Researcher: The target is a CBM6 domain-containing protein from Streptosporangiales, possibly just one domain of it, and the binder is a nanobody.

Target sequence: MGAVPVVGEATAAPEGYVFAYQGSPTWVLVTMTAARRPDAYEVDLTTRDGRKVKLGNMTVQDGRGTWGATIPVAVHDILVLRFHTPGRDLLARFS

Starting nanobody: QVQLQESGGGLVQAGGSLRLSCAASGNSFLLDVLGWYRQAPGKEREFVAAIIINGITPYADSVKGRFTISRDNAKNTVYLQMNSLKPEDTAVYYCASNLGLYWGQGTQVTVSS

Predicted starting complex, target first:
């Protein structure tokens, strides 16, 4: 259960972290600490076998925020979380 | 700084119900995730349930369907409704903020057969 950095896709700059917790269901916690605008994100998850799962919408305020979602896969099945905005995407890649 | 005060523990027969409460105060960002853990004698403290500020409520597998976490944001109070209690639910239950960054002092729940 290590922290996975959330980085801008183009910049690779860290803007927060994802934590994943195995459970029934499995769930993720996103902590944004230095988010740049825009403040709103559509979040999805890609599994290692290629399935995409929409997780919902995240908002932050003043570059900070806490957000969570339940997911229908085990932690080790997570490949990447993607955070979509109109001008840029962020991602958190699980190794 | 966070202050967490649990209440509502006690002795109950198997199949019964209890409702735990946790009054929380402190910096608002430290209250974004509130939850419950429990520790039985001789065992490690284990996750029970959490409530995240965006409304997501994850549960441990062993309590899913029997326990319900909720939060009154106006009072900064989190609740754990425990139904269909089993002897294996016997433990000290701890309120926690931010997944264990801060802890309350705990409240004993004892489920007799």
């Amino acid at each position: 259960m290590g922290a996975v950095p959330v980085v801008g896709e183009a910049t690779a700059a860290p803007e927060g972290y994802v934590f994943a917790y195995q459970g029934s269901p499995t769930w993720v916690l996103v902590t944004m600490t230095a988010a740049r605008r825009p403040d709103a994100y559509e979040v999805d998850l890609t599994t290692r076998d290629g399935r995409k799962v929409k997780l919902g919408n995240m908002t932050v305020q003043d570059g900070r925020g806490t957000w969570g979602a339940t997911i229908p896969v085990a932690v080790h099945d997570i490949l990447v979380l993607r955070f979509h905005t109109p001008g840029r995407d962020l991602l958190a890649r699980f190794s | 700084q966070v202050q967490l005060q649990e209440s509502g523990g006690g002795l109950v027969q198997a199949g019964g119900s209890l409702r735990l409460s946790c009054a929380a105060s402190g910096n608002s960002f430290l209250l974004d995730v509130l939850g419950w853990y429990r520790q039985a004698p001789g065992k490690e403290r284990e996750f029970v349930a959490a409530i995240i500020i965006n409304g997501i409520t994850p549960y441990a597998d062993s309590v899913k369907g029997r326990f319900t976490i909720s939060r009154d944001n106006a009072k900064n109070t989190v609740y754990l409704q425990m139904n269909s209690l089993k002897p294996e639910d016997t433990a000290v239950y701890y309120c926690a903020s931010n997944l264990g960054l801060y802890w309350g002092q705990g409240t004993q729940v004892t489920v007799s057969s």

Where do they meet?

Modeller: On a face of the target's strands that includes Y21, W27, L29 and T66 through A69, with S24 in an adjoining loop. Numbering is sequential along each chain, not by an antibody scheme. All structures and binding changes here are computed predictions, not experimental observations. Each candidate is made from the template, meaning the best design so far.

Researcher: What happens with the nanobody mutations D32->K/N54->Y?

Modeller: They are predicted to impair binding severely. D32 in CDR1 hydrogen-bonds to target T66, while N54 in CDR2 touches target W67 and hydrogen-bonds to the backbone of G68. Reversing a charge and adding a bulky ring could disrupt both bonds, but the candidate has no reliable pose to show it.

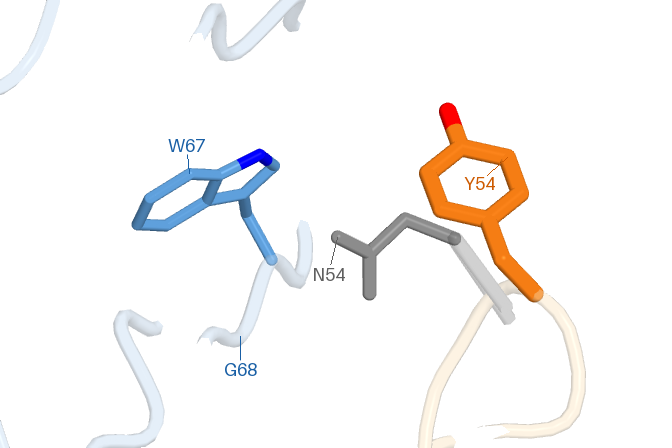
Nanobody N54->Y beside target W67 and G68, with the old side chain gray, the new one orange and target residues blue. These views use one predicted model apiece and draw its polar contacts as dashes; the text follows the consensus of the predictions, so the two can differ.

Researcher: And I52->L/L99->Y?

Modeller: That pair is predicted to impair binding. I52 in CDR2 rests against target W27, L29 and G68, and L99 in CDR3 against target Y21 and W27. The altered branching or the larger ring may fit these hydrophobic contacts poorly, though the new placement is too uncertain to tell.

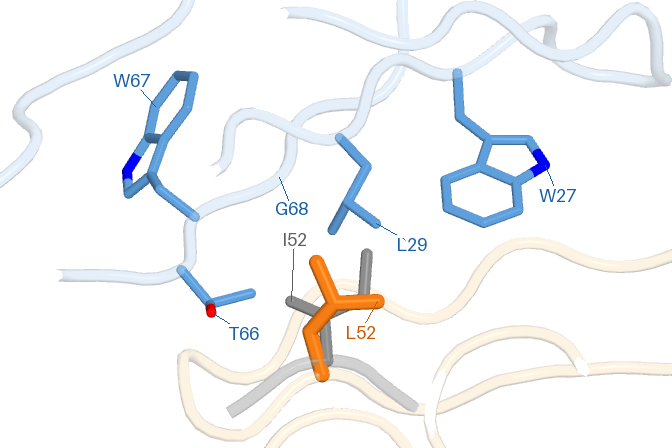
Nanobody I52->L, overlaid on the template's pose, near target W27, L29 and T66 through G68.

Researcher: What about V33->H/L99->Q?

Modeller: The prediction is greatly impaired binding. V33 in CDR1 touches target L29, and L99 lies against the target's aromatic rings. No dependable pose emerges, but polar side chains are plausibly poor substitutes at these greasy contacts.

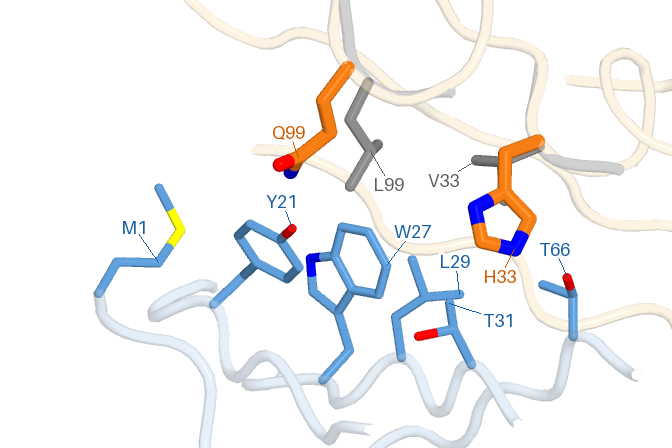
Nanobody V33->H/L99->Q, overlaid on the template's pose, near target Y21, W27, L29 and T31.

Researcher: How does P58->V do alone?

Modeller: It is predicted to impair binding sharply, so the starting design remains the template. P58 in CDR2 sits against target W27, and the valine version cannot be placed with confidence. Proline's rigid ring may help hold this particular interface together.

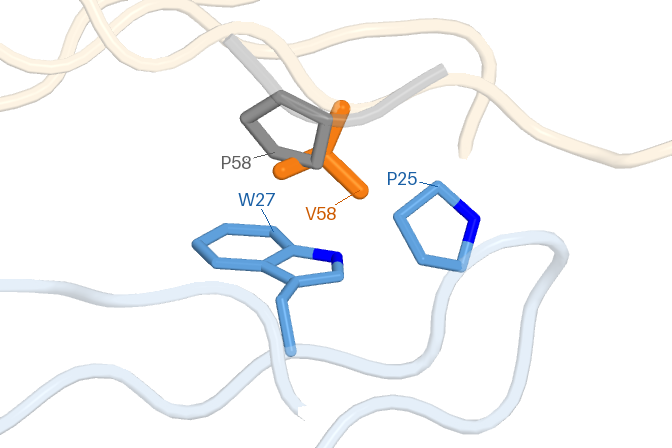
Nanobody P58->V beside target P25 and W27.

Researcher: What comes of D32->E/I56->W/N98->L?

Modeller: This candidate is predicted to improve binding greatly and becomes the template. E32 keeps the hydrogen bond to target T66. In CDR2, I56 reaches only target G68 and A69, whereas W56 also covers W27 and T70. Glycine and alanine leave room for a broad ring to lie close to the strand. In CDR3, N98 has no stable contact, but L98 meets target Y21 and W27 and makes a backbone hydrogen bond to Y21.

Elsewhere, nanobody F29 gains target T31 and nanobody L99 gains target F19, while I52 lets go of target W27 and G68, and N54 of target W67. Wider hydrophobic coverage probably helps, though this candidate cannot apportion the credit.

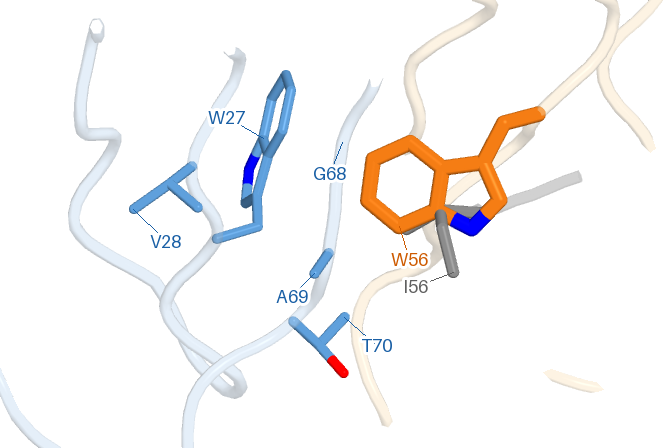
Nanobody I56->W beside target W27, G68, A69 and T70.

Researcher: From there, what does I52->L/L98->M do?

Modeller: It is predicted to impair binding heavily. Residue 52 keeps target L29 but trades T66 for W67, and residue 98 leaves target Y21 and W27 for T31. The nanobody shifts, making new contacts around target R64 through T66, but its A50 loses target W27, its W56 loses T70, and its D61 loses a backbone hydrogen bond with S24. The new contacts apparently do not compensate.

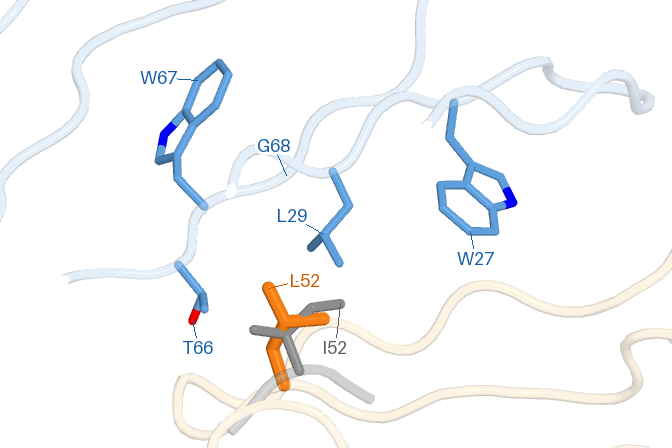
Nanobody I52->L among target W27, L29 and T66 through G68.

Researcher: And P58->V on the present template?

Modeller: Here it is predicted to improve binding, and it is carried forward. Valine touches target W27 just as proline does, so the contacts do not explain the gain. Perhaps an interface with more support elsewhere no longer needs proline's rigidity. The same mutation can have opposite effects in different backgrounds.

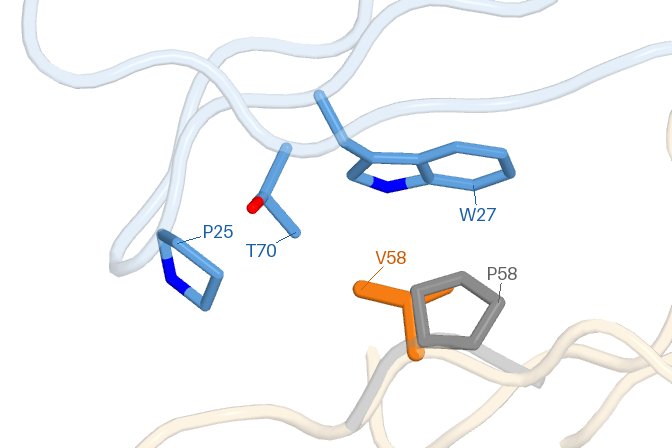
Nanobody P58->V beside target P25, W27 and T70.

Researcher: What about V58->F at that same position?

Modeller: Phenylalanine is predicted to impair binding greatly. It touches target L29 as well as W27, but with the nanobody in a different pose. The ring is probably too large for the space valine occupies.

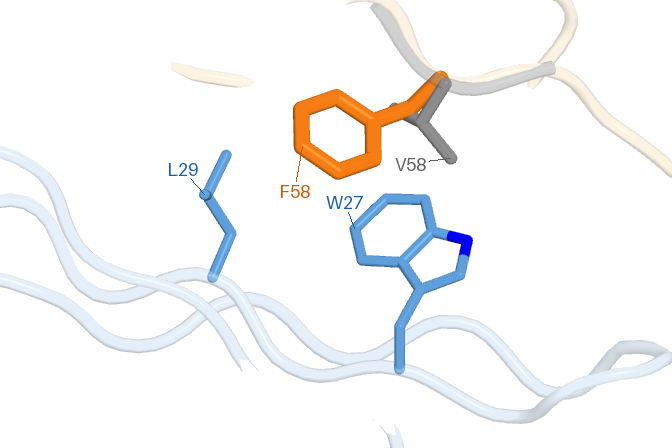
Nanobody V58->F, with the designs overlaid, near target W27 and L29.

Researcher: How does F29->L/V58->M/L99->A fare?

Modeller: Binding is predicted to be strongly impaired. The nanobody again sits differently: its residue 29 moves from target T31 to T33 and R37, residue 58 adds target L29 to W27, and residue 99 swaps target F19 and L29 for T31. Alanine may be too short to cover leucine's hydrophobic patch, but any of these mutations could drive the rearrangement.

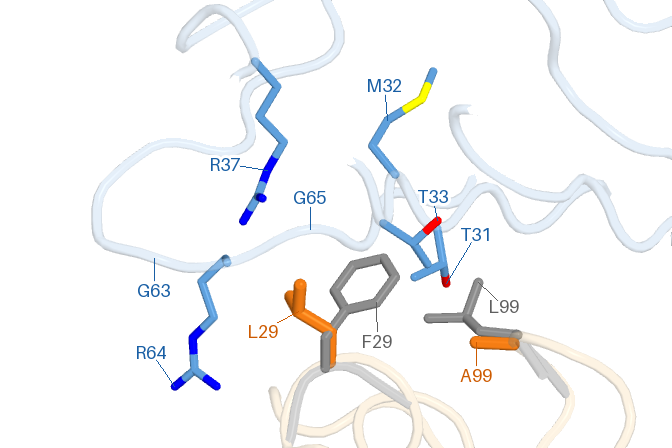
Nanobody F29->L/L99->A, with the designs overlaid, near target T31, T33 and R37.

Researcher: And F29->M by itself?

Modeller: It is predicted to leave binding essentially unchanged, and the template keeps F29. The phenylalanine, in CDR1, leans on target T31, while methionine only grazes target T33. That suggests the ring's contact contributes little.

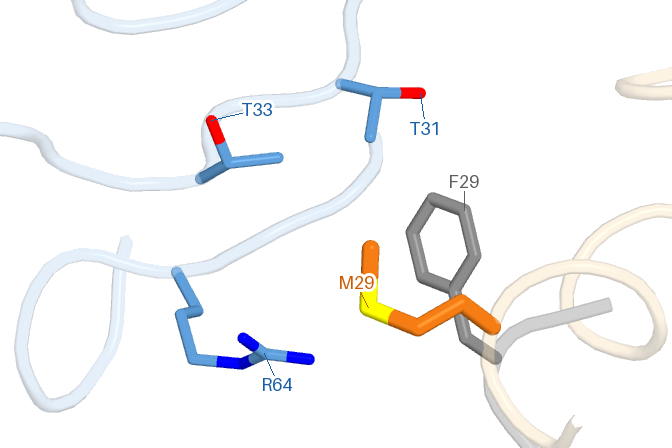
Nanobody F29->M near target T31, T33 and R64.

Researcher: What does W56->Y do?

Modeller: Tyrosine is predicted to impair binding. It stays on target G68 and A69 and hydrogen-bonds to the backbone of T70, but gives up tryptophan's packing against W27 and T70. The added bond seems not to repay the lost ring surface.

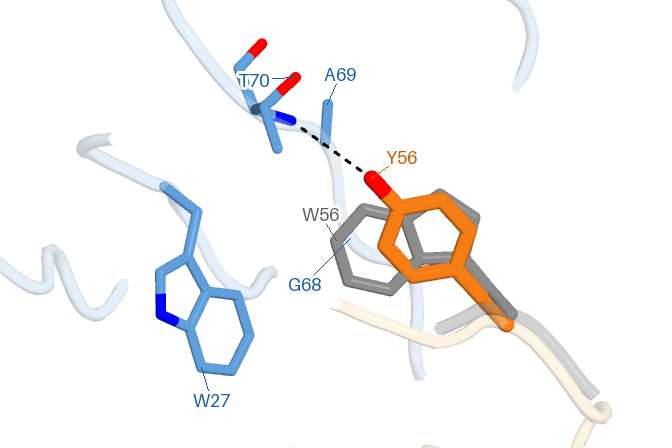
Nanobody W56->Y beside target W27, G68, A69 and T70.

Researcher: And W56->I?

Modeller: Restoring the starting residue is predicted to impair binding severely. Without tryptophan spanning target W27 and G68 through T70, the nanobody has no trustworthy placement. This single mutation shows that the template depends on W56, probably for its large, flat face.

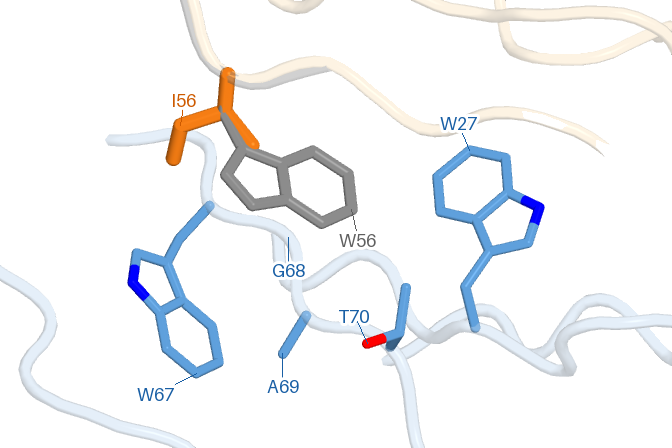
Nanobody W56->I, overlaid on the template's pose, near target W27 and W67 through T70.

Researcher: What happens with I52->V/L98->I?

Modeller: Together they are predicted to improve binding, and both enter the template. I52 touches target L29, T66 and W67 at this stage, whereas V52 touches only T66. I98 keeps leucine's contact with target Y21 but not W27. These losses do not explain the gain. Compact, beta-branched side chains might let their neighbours settle better, but neither mutation is isolated.

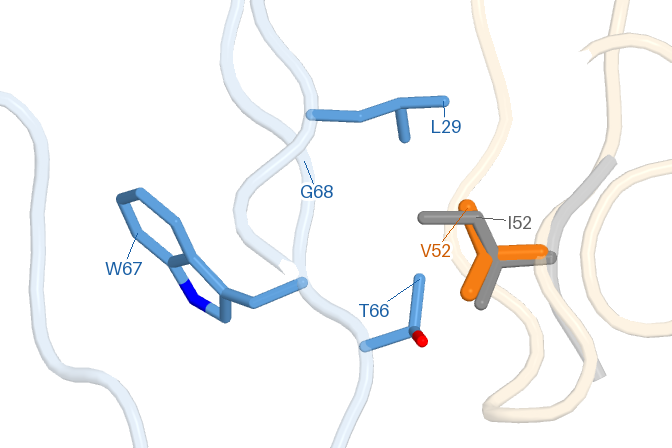
Nanobody I52->V beside target L29, T66, W67 and G68.

Researcher: How about W56->S/V58->P/I98->L?

Modeller: That combination is predicted to impair binding greatly. In the template, W56 and V58 both meet target W27 and I98 meets target Y21, while the candidate's pose is unresolved. Losing the tryptophan ring to a small polar serine is the likeliest cause, given the other results at 56, though the reversions may contribute.

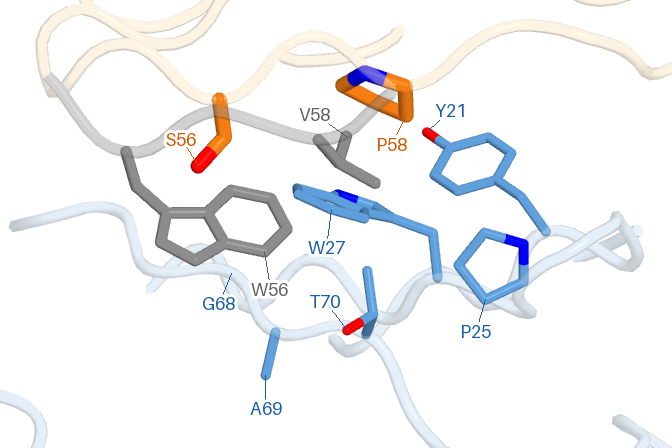
Nanobody W56->S/V58->P near target P25, W27 and G68 through T70.

Researcher: And I98->H alone?

Modeller: A large impairment of binding is predicted. Histidine lies against target T31 instead of Y21, and the nanobody slides, picking up target T33, R64 and T66 through CDR1. As in the M98 candidate, nanobody A50, W56 and D61 lose their respective links to target W27, T70 and the S24 backbone. A branched hydrophobic residue against Y21 appears to help keep the interface aligned.

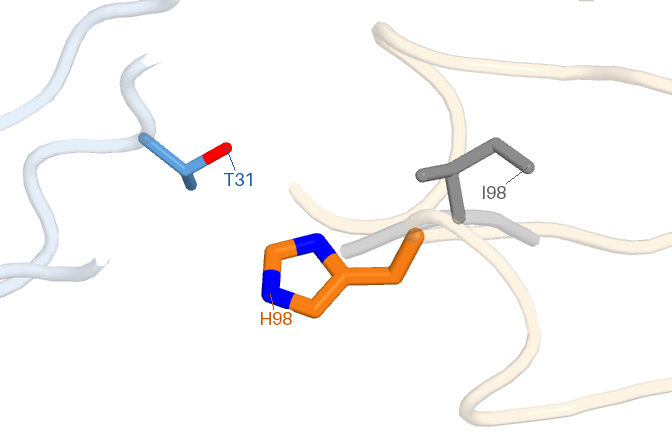
Nanobody I98->H, with the designs overlaid, near target T31.

Researcher: What does E32->K/A50->V/W56->F give?

Modeller: It is predicted to impair binding sharply. K32 merely brushes target T66, without glutamate's hydrogen bond. V50 touches target W27 as alanine does, and F56 keeps target G68 and A69 but misses W27 and T70. Nanobody V58 gains target P25, while framework F47 loses target W27. The lost bond, the smaller ring and possible crowding by V50 could each matter.

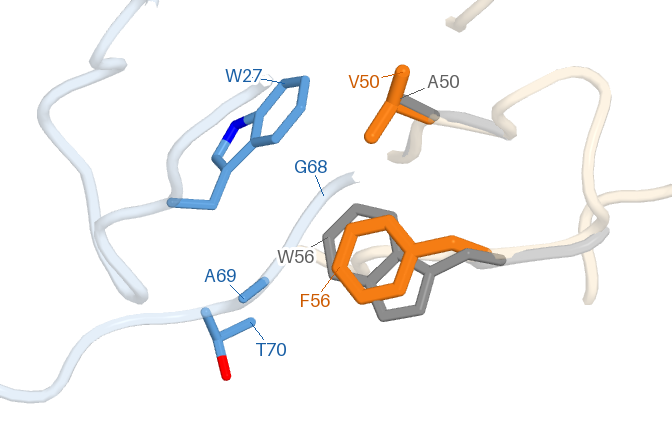
Nanobody A50->V/W56->F beside target W27, G68, A69 and T70.

Researcher: Which design is best overall?

Modeller: The one carrying D32->E/I52->V/I56->W/P58->V/N98->I. It is predicted to bind far better than the starting nanobody, and its interface is modelled with confidence.

Final nanobody: QVQLQESGGGLVQAGGSLRLSCAASGNSFLLEVLGWYRQAPGKEREFVAAIVINGWTVYADSVKGRFTISRDNAKNTVYLQMNSLKPEDTAVYYCASILGLYWGQGTQVTVSS

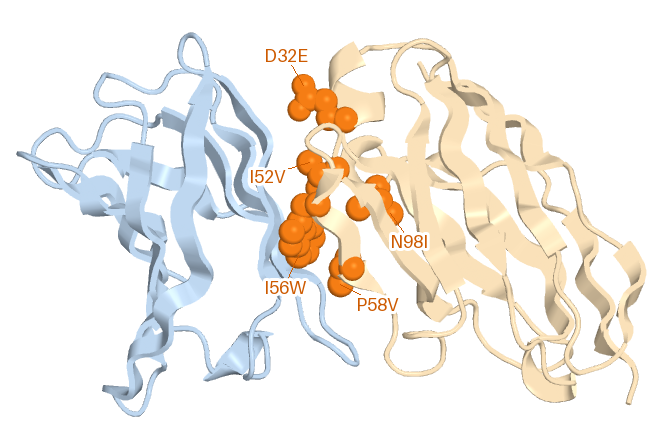
The whole final complex, with the target pale blue, the nanobody pale orange and side chains that differ from the start as orange spheres.

Researcher: So what does this target want from a binder?

Modeller: The predictions favor close hydrophobic coverage around target W27. The clearest preference is tryptophan at nanobody position 56, bridging that ring and target G68 through T70. Nanobody F47, A50 and V58 also surround W27, with valine favored at 58 only once E32, W56 and a hydrophobic residue 98 are present.

They also favor isoleucine or leucine at 98 against target Y21, leucine at 99 over target F19, L29 and T31, and valines at 33 and 52 against target L29 and T66 respectively. Nanobody E32 and D61 supply hydrogen bonds to target T66 and the S24 backbone, though their separate worth is untested. Position 29 tolerates methionine.

The predictions argue against a smaller side chain at 56, a bulky ring at 58 and histidine at 98. Lysine at 32, leucine at 52 and replacements for L99 also look unfavorable, although they appear only alongside other mutations.